Q: The binder, a 64-residue minibinder, covers a face of the copper chaperone PCu(A)C from Saccharibacter where strands, a short stretch of helix and the neighbouring loops come together. Proteins of this family help deliver copper to cytochrome c oxidase. Here are the two sequences to start from.
Target: MSLVALAVSTLGVGYQAAAEPQNHEASSSNDTEITEVTVHGGVLHPSRHFPDRAAGYFTIHNAGAADLLLKGITSPLCTSVTSNHSNQEMIETTGDSDDIFQHLAIPHKSTMVFPAAGYHLSCRGLHRSLQNGESIPFTFHFLDVGHVSTNFTVQSTTGK
Starting binder: SVADRVREALRDRPDIEILGPPVAIAFDGEGRPRAYLFRARNARGKRNLNVLFEDDEITNIQLF
What does that face look like, and how does the starting binder sit on it?

A: It is largely nonpolar, with polar groups around it. On the target, Ile100, Leu104, Ala105, Pro107, Met112 and Tyr119 offer greasy contact, while Ser97, Asp98, His103 and His108 offer polar or charged partners. The binder answers with four strands. Its Ile25, Ala26, Leu37, Leu52 and Phe64 supply nonpolar contact, and Arg34, Asn48, Asn50 and Glu54 supply hydrogen bonds. Both the structures and the effects on binding described here come from computer prediction; none has been measured at the bench.

Q: Take leucine 52 to glutamine first. The residue is on strand 3, facing the target. What happens?

A: Predicted affinity is lower, so the starting design remains the parent. Leu52 lies against the target's Ala105 and Pro107; Gln52 keeps only Pro107. Binder residues Arg34 and Ala35 also lose their contact with Pro107, although Gln62 gains hydrogen bonds to the backbone of His103 and Ala105. A likely reason is that a polar amide suits this nonpolar patch less well than leucine does.

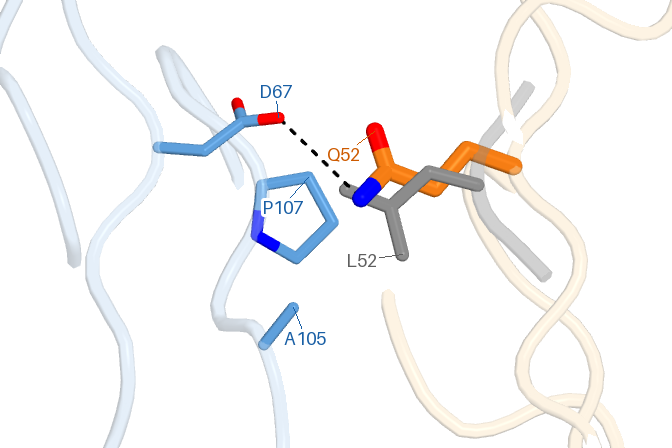
Leucine 52 to glutamine, with the old side chain in gray, the new one in orange and target residues Asp67, Ala105 and Pro107 in blue. Dashes in these pictures mark polar contacts in a single prediction; the text counts only contacts that most of the models share.

Q: Next is glutamate 57 to arginine, on strand 4, a swap of negative charge for positive. How does it compare with the parent?

A: The mutant outperforms the parent in silico and becomes the new parent. Yet neither Glu57 nor Arg57 has a lasting contact with the target, so the contacts don't explain the gain. The charge reversal might act at longer range, but nothing in the model shows that.

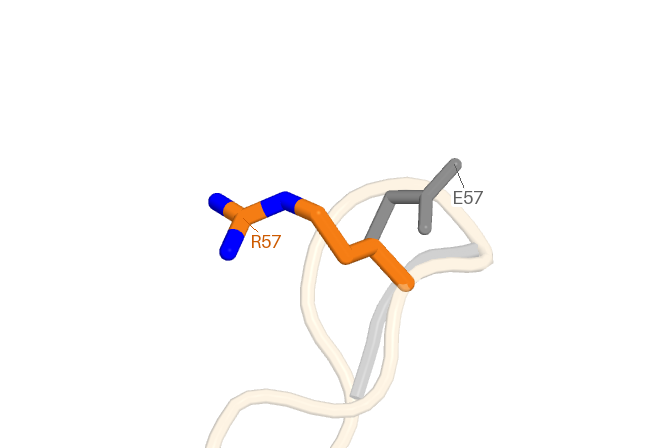
Glutamate 57 to arginine, with no target residue close enough to be drawn.

Q: With Arg57 in place, proline 14 to lysine changes a loop. Does it matter?

A: Predicted affinity is essentially unchanged, and the parent stays. Pro14 has no steady contact with the target, and Lys14 finds none either. An added positive charge here has no visible partner, which fits the flat result.

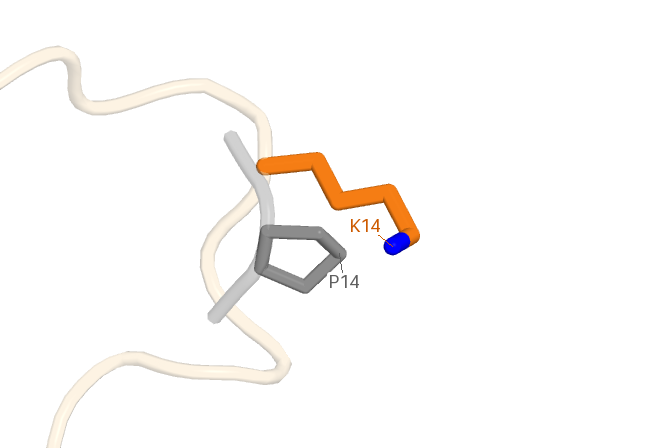
Proline 14 to lysine, with no target residue close enough to be drawn.

Q: Now arginine 34 to glutamate, on strand 2. What does the arginine do, and what does the glutamate do instead?

A: Predicted affinity is much lower, and the parent stays. In the parent, Arg34 rests against the target's Pro107 and Ser110, and its side chain hydrogen-bonds to the backbone of His108. With Glu34 the model no longer settles on a reliable placement, so there are no new contacts to read. Reversing the charge probably removes what this spot uses.

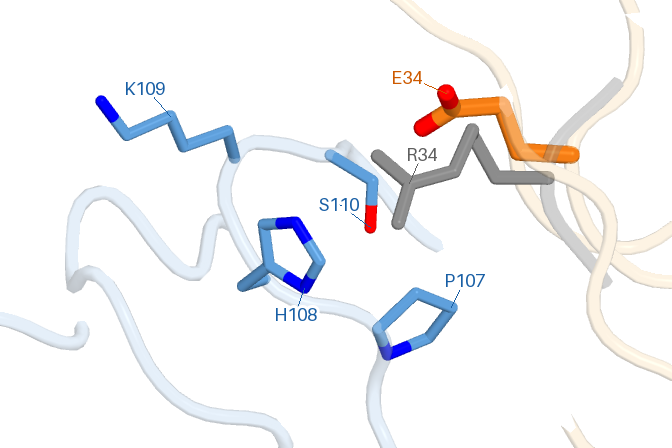
Arginine 34 to glutamate, with target residues Pro107, His108, Lys109 and Ser110.

Q: Two mutations come together in this step: alanine 26 to leucine on strand 1, and asparagine 50 to leucine on strand 3. What is the result?

A: The pair underperforms the parent by a wide margin in silico, and is not carried forward. Leu26 keeps the contacts of Ala26 with the target's Pro107 and Met112 and adds Ser110. Leu50, however, loses the side-chain hydrogen bond that Asn50 makes to the backbone of Ala105. The binder also shifts on the target: Val23 moves from Ala117 to Gly118 and Tyr119, while Ile25 loses Met112 and Arg34 loses Pro107. Extra bulk at 26 and the lost polar group at 50 could each contribute, and this step alone cannot separate them.

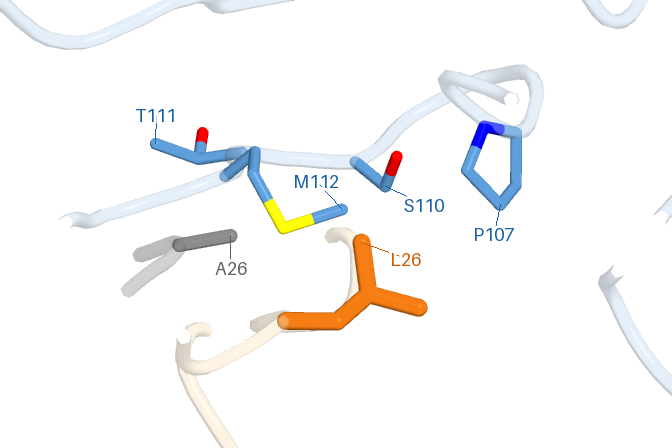
Alanine 26 to leucine, from the step that also changes asparagine 50, with target residues Pro107, Ser110, Thr111 and Met112.

Q: Back to position 34, with arginine 34 to glutamine. This one removes the charge but leaves a polar side chain. Is that enough?

A: Predicted affinity drops sharply, so the parent is retained. Gln34 still touches the target's Pro107, but the contact with Ser110 and the hydrogen bond to the backbone of His108 are gone. Asn48 picks up contact with Ile100, which does not make up for it. Polarity without the positive charge seems insufficient here.

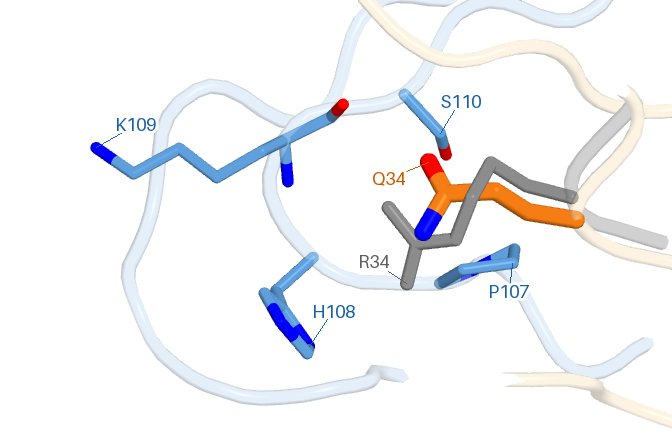
Arginine 34 to glutamine, with target residues Pro107, His108, Lys109 and Ser110.

Q: And arginine 34 to lysine, which keeps the charge on a different side chain?

A: This is level with the parent in predicted affinity, and the parent stays. Lys34 gives up Ser110 but keeps both the contact with Pro107 and the hydrogen bond to the backbone of His108. The shared positive charge is a plausible reason that lysine can stand in for arginine.

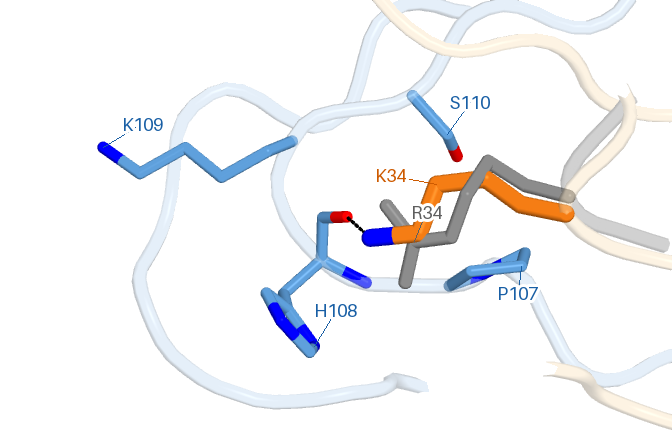
Arginine 34 to lysine, with target residues Pro107, His108, Lys109 and Ser110.

Q: Moving to strand 1, consider isoleucine 25 to phenylalanine. In the parent, Ile25 sits against the target's Met112. What does the larger ring do?

A: It underperforms the parent in silico, and the mutation is dropped. Phe25 keeps Met112 and even adds contact with Leu104 and Ala116, so the contact list doesn't explain the loss. The ring's bulk may carry a cost that the list doesn't show.

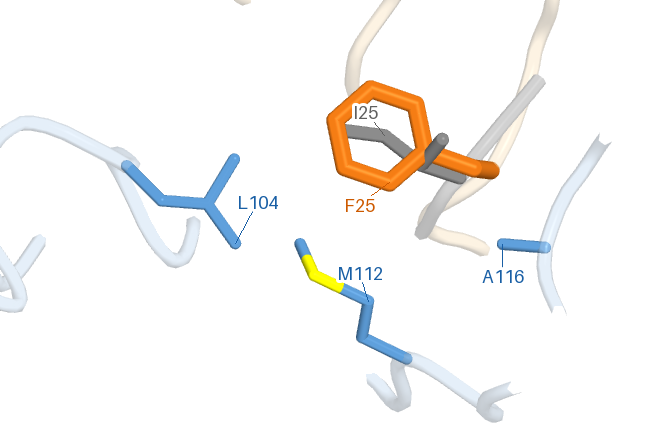
Isoleucine 25 to phenylalanine, with target residues Leu104, Met112 and Ala116.

Q: What about leucine 37 to isoleucine on strand 2, a change of shape with little change in greasiness?

A: There is no real difference in predicted affinity, and the parent stays. Leu37 touches the target's Ile100 and Tyr119, whereas Ile37 keeps only Tyr119. Around it, Asn48 gains Ile100, Val23 trades Ala117 for Tyr119, and Ile25 gains a backbone hydrogen bond with Val113. Since both side chains are nonpolar and similar in size, a small effect is reasonable.

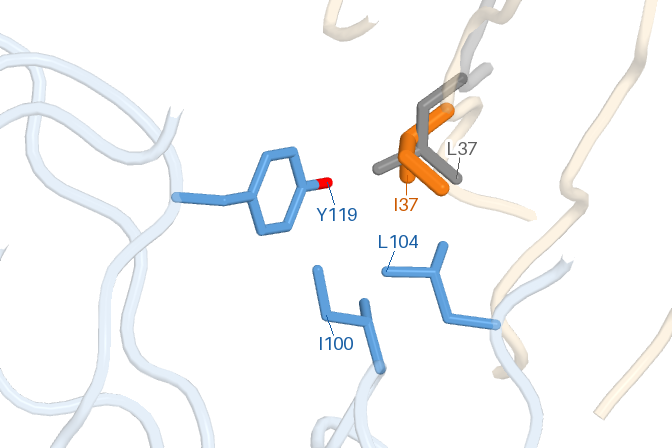
Leucine 37 to isoleucine, with target residues Ile100, Leu104 and Tyr119.

Q: Here alanine 26 to leucine is tried by itself, with Asn50 left alone. What does that show?

A: Predicted affinity is again far lower, and the parent remains. Ala26 sits against the target's Pro107 and Met112, but the model gives no dependable placement for the Leu26 version. The leucine is therefore damaging in prediction without any change at 50, probably because the spot has little room for a larger side chain. What leucine 50 would do alone stays open.

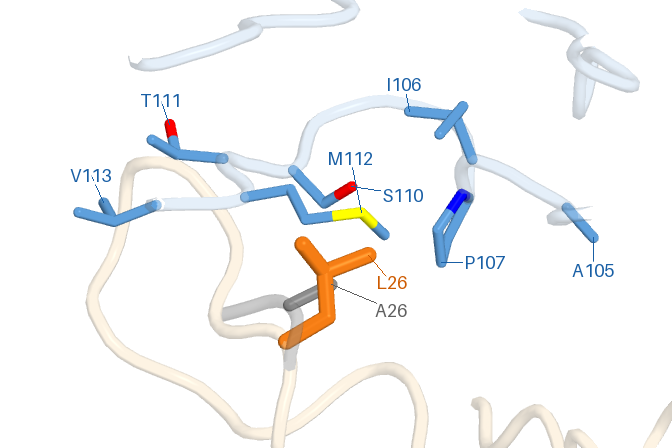
Alanine 26 to leucine, laid onto the pose of the earlier design, with target residues including Pro107, Ser110 and Met112.

Q: Another pair: phenylalanine 27 to tyrosine on strand 1, with arginine 34 to glutamate on strand 2. How does it fare?

A: The double mutant falls far short of the parent in silico, and is set aside. Phe27 pairs backbone to backbone with the target's Thr111, and Arg34 makes its usual contacts with Pro107, His108 and Ser110. In the mutant neither residue can be placed with confidence. Glutamate 34 is already strongly unfavorable by itself in prediction, so its charge may account for the result, and the effect of tyrosine 27 can't be judged.

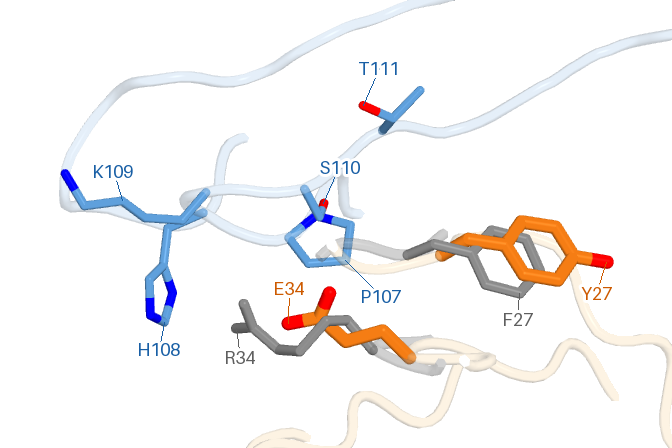
Phenylalanine 27 to tyrosine and arginine 34 to glutamate, with target residues Pro107, His108, Lys109, Ser110 and Thr111.

Q: Next, leucine 52 to isoleucine on strand 3 together with glutamine 62 to asparagine on strand 4. Do they change anything?

A: Predicted affinity holds steady, and the parent stays. Ile52 retains the target's Ala105 and Pro107 but loses Asp67. Gln62 has only slight contact with Leu69, His103 and Ala105, while Asn62 forms a side-chain hydrogen bond to the backbone of His103. Both swaps preserve chemical character, nonpolar at 52 and amide at 62, which fits the small combined effect.

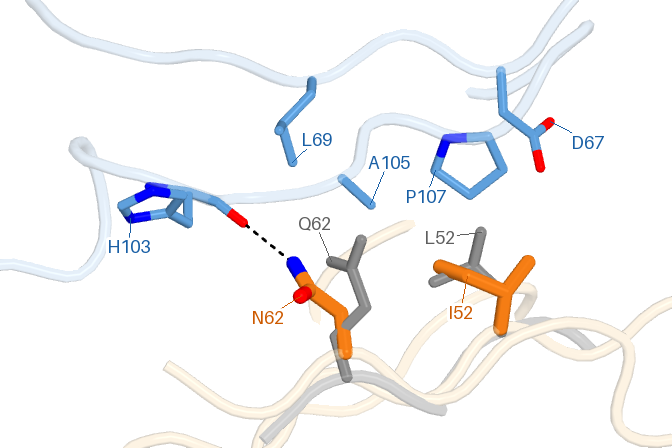
Leucine 52 to isoleucine and glutamine 62 to asparagine, with target residues Asp67, Leu69, His103, Ala105 and Pro107.

Q: Consider asparagine 48 to histidine on strand 3. In the parent, Asn48 only grazes the target's Asp98, Ile100 and Tyr119. What does the ring do?

A: Predicted affinity is higher, and His48 is carried into the new parent. It lies against Ile100 and Tyr119 and hydrogen-bonds to Tyr119. Elsewhere, Ile25 gains a backbone hydrogen bond with Val113, Asn50 reaches Leu104, and Gln62 bonds to the backbone of His103, while Val23 loses Ala117 and Leu37 loses Ile100. Histidine's mix of aromatic surface and polar nitrogens probably suits a tyrosine neighbor.

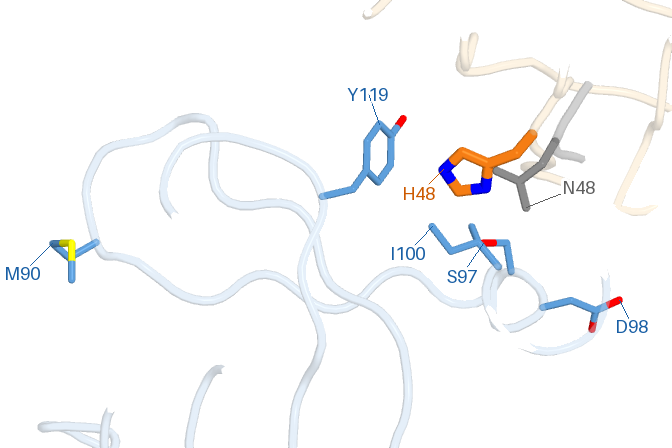
Asparagine 48 to histidine, with target residues Met90, Ser97, Asp98, Ile100 and Tyr119.

Q: On that parent, phenylalanine 27 to methionine and leucine 37 to methionine are made together, on strands 1 and 2. What follows?

A: The pair outperforms the parent in silico, and both mutations are kept. Met27 preserves the backbone pairing with the target's Thr111. Met37 holds Tyr119, as Leu37 does, and also touches Ile100; Gln62 gains Leu104. The longer side chain at 37 may help it reach Ile100, but the two mutations are never separated, so neither earns the credit alone.

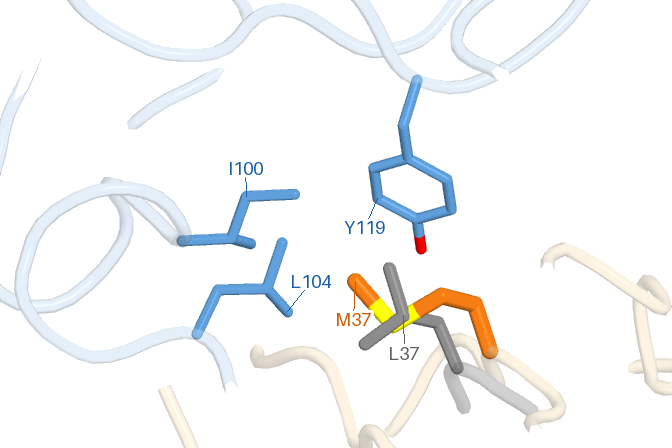
Leucine 37 to methionine, from the step that also changes phenylalanine 27, with target residues Ile100, Leu104 and Tyr119.

Q: Then lysine 46 to histidine, near the start of strand 3?

A: It matches the parent in predicted affinity, and the parent stays. Lys46 has no steady contact with the target, and His46 only brushes Asp96. So slight a contact gives little reason to expect a change.

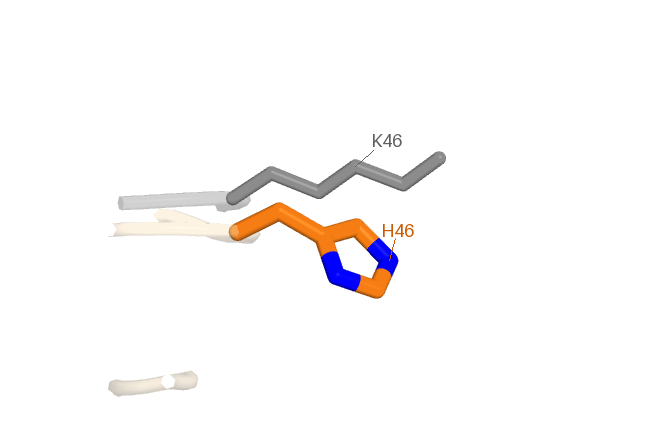
Lysine 46 to histidine, with no target residue close enough to be drawn.

Q: Position 34 comes up again, as arginine 34 to valine. What does a purely nonpolar side chain do there?

A: Predicted affinity is lower, and the parent is kept. Val34 still touches the target's Pro107, but it loses Ser110 and the hydrogen bond to the backbone of His108. Greasy contact alone apparently doesn't replace the charged, hydrogen-bonding side chain.

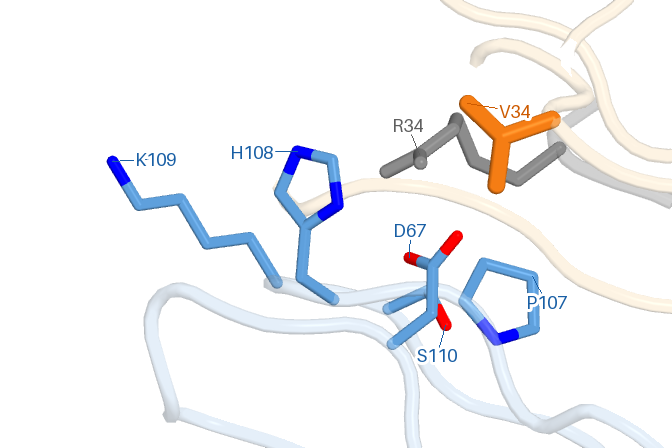
Arginine 34 to valine, with target residues Asp67, Pro107, His108, Lys109 and Ser110.

Q: Which design stands as the best overall, and what does it carry?

A: It is the parent with arginine 57, histidine 48, methionine 27 and methionine 37. Its predicted affinity is far higher than that of the starting design, and its modelled interface is confident.
Best design: SVADRVREALRDRPDIEILGPPVAIAMDGEGRPRAYMFRARNARGKRHLNVLFEDDRITNIQLF

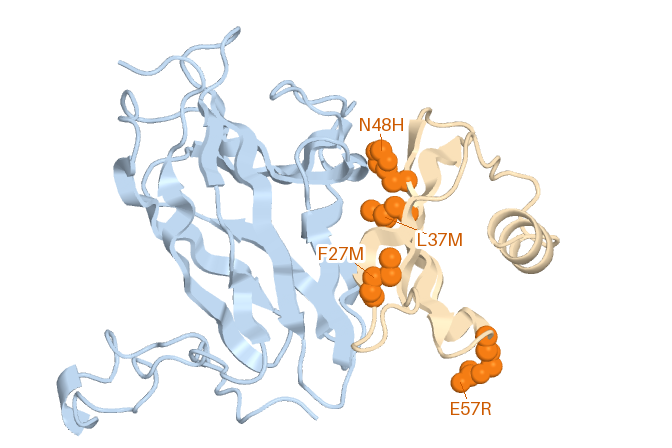
The whole complex, with the target in pale blue, the binder in pale orange and the side chains that differ from the start as orange spheres.

Q: So what does this target want from a binder?

A: The predictions favor a positive charge at 34, where the side chain can bond to the backbone of the target's His108 and rest against Pro107. Arginine and lysine serve equally, while valine, glutamine and glutamate all cost predicted affinity. Position 26 should stay small, since leucine there is strongly unfavorable. At 25, isoleucine against Met112 is preferred to phenylalanine.

Position 52 calls for a nonpolar side chain near Ala105 and Pro107: glutamine does worse, and isoleucine looks acceptable, though it is tested only alongside a change at 62. Position 37 accepts leucine or isoleucine against Tyr119, and methionine appears in the best design, with its own share unproven because it arrives with methionine 27. At 48, histidine is favored for its contact with Tyr119.

Asn50, bonded to the backbone of Ala105, is worth keeping, though its loss is never tested alone. Arg47 with Asp98, Glu54 with His108, and Phe64 against Ile100, His103 and Leu104 also support the final model, but no mutation probes them. Arginine at 57 is favored for reasons the contacts don't reveal. Above all, the predictions advise against bulk at 26 and against losing the positive charge at 34.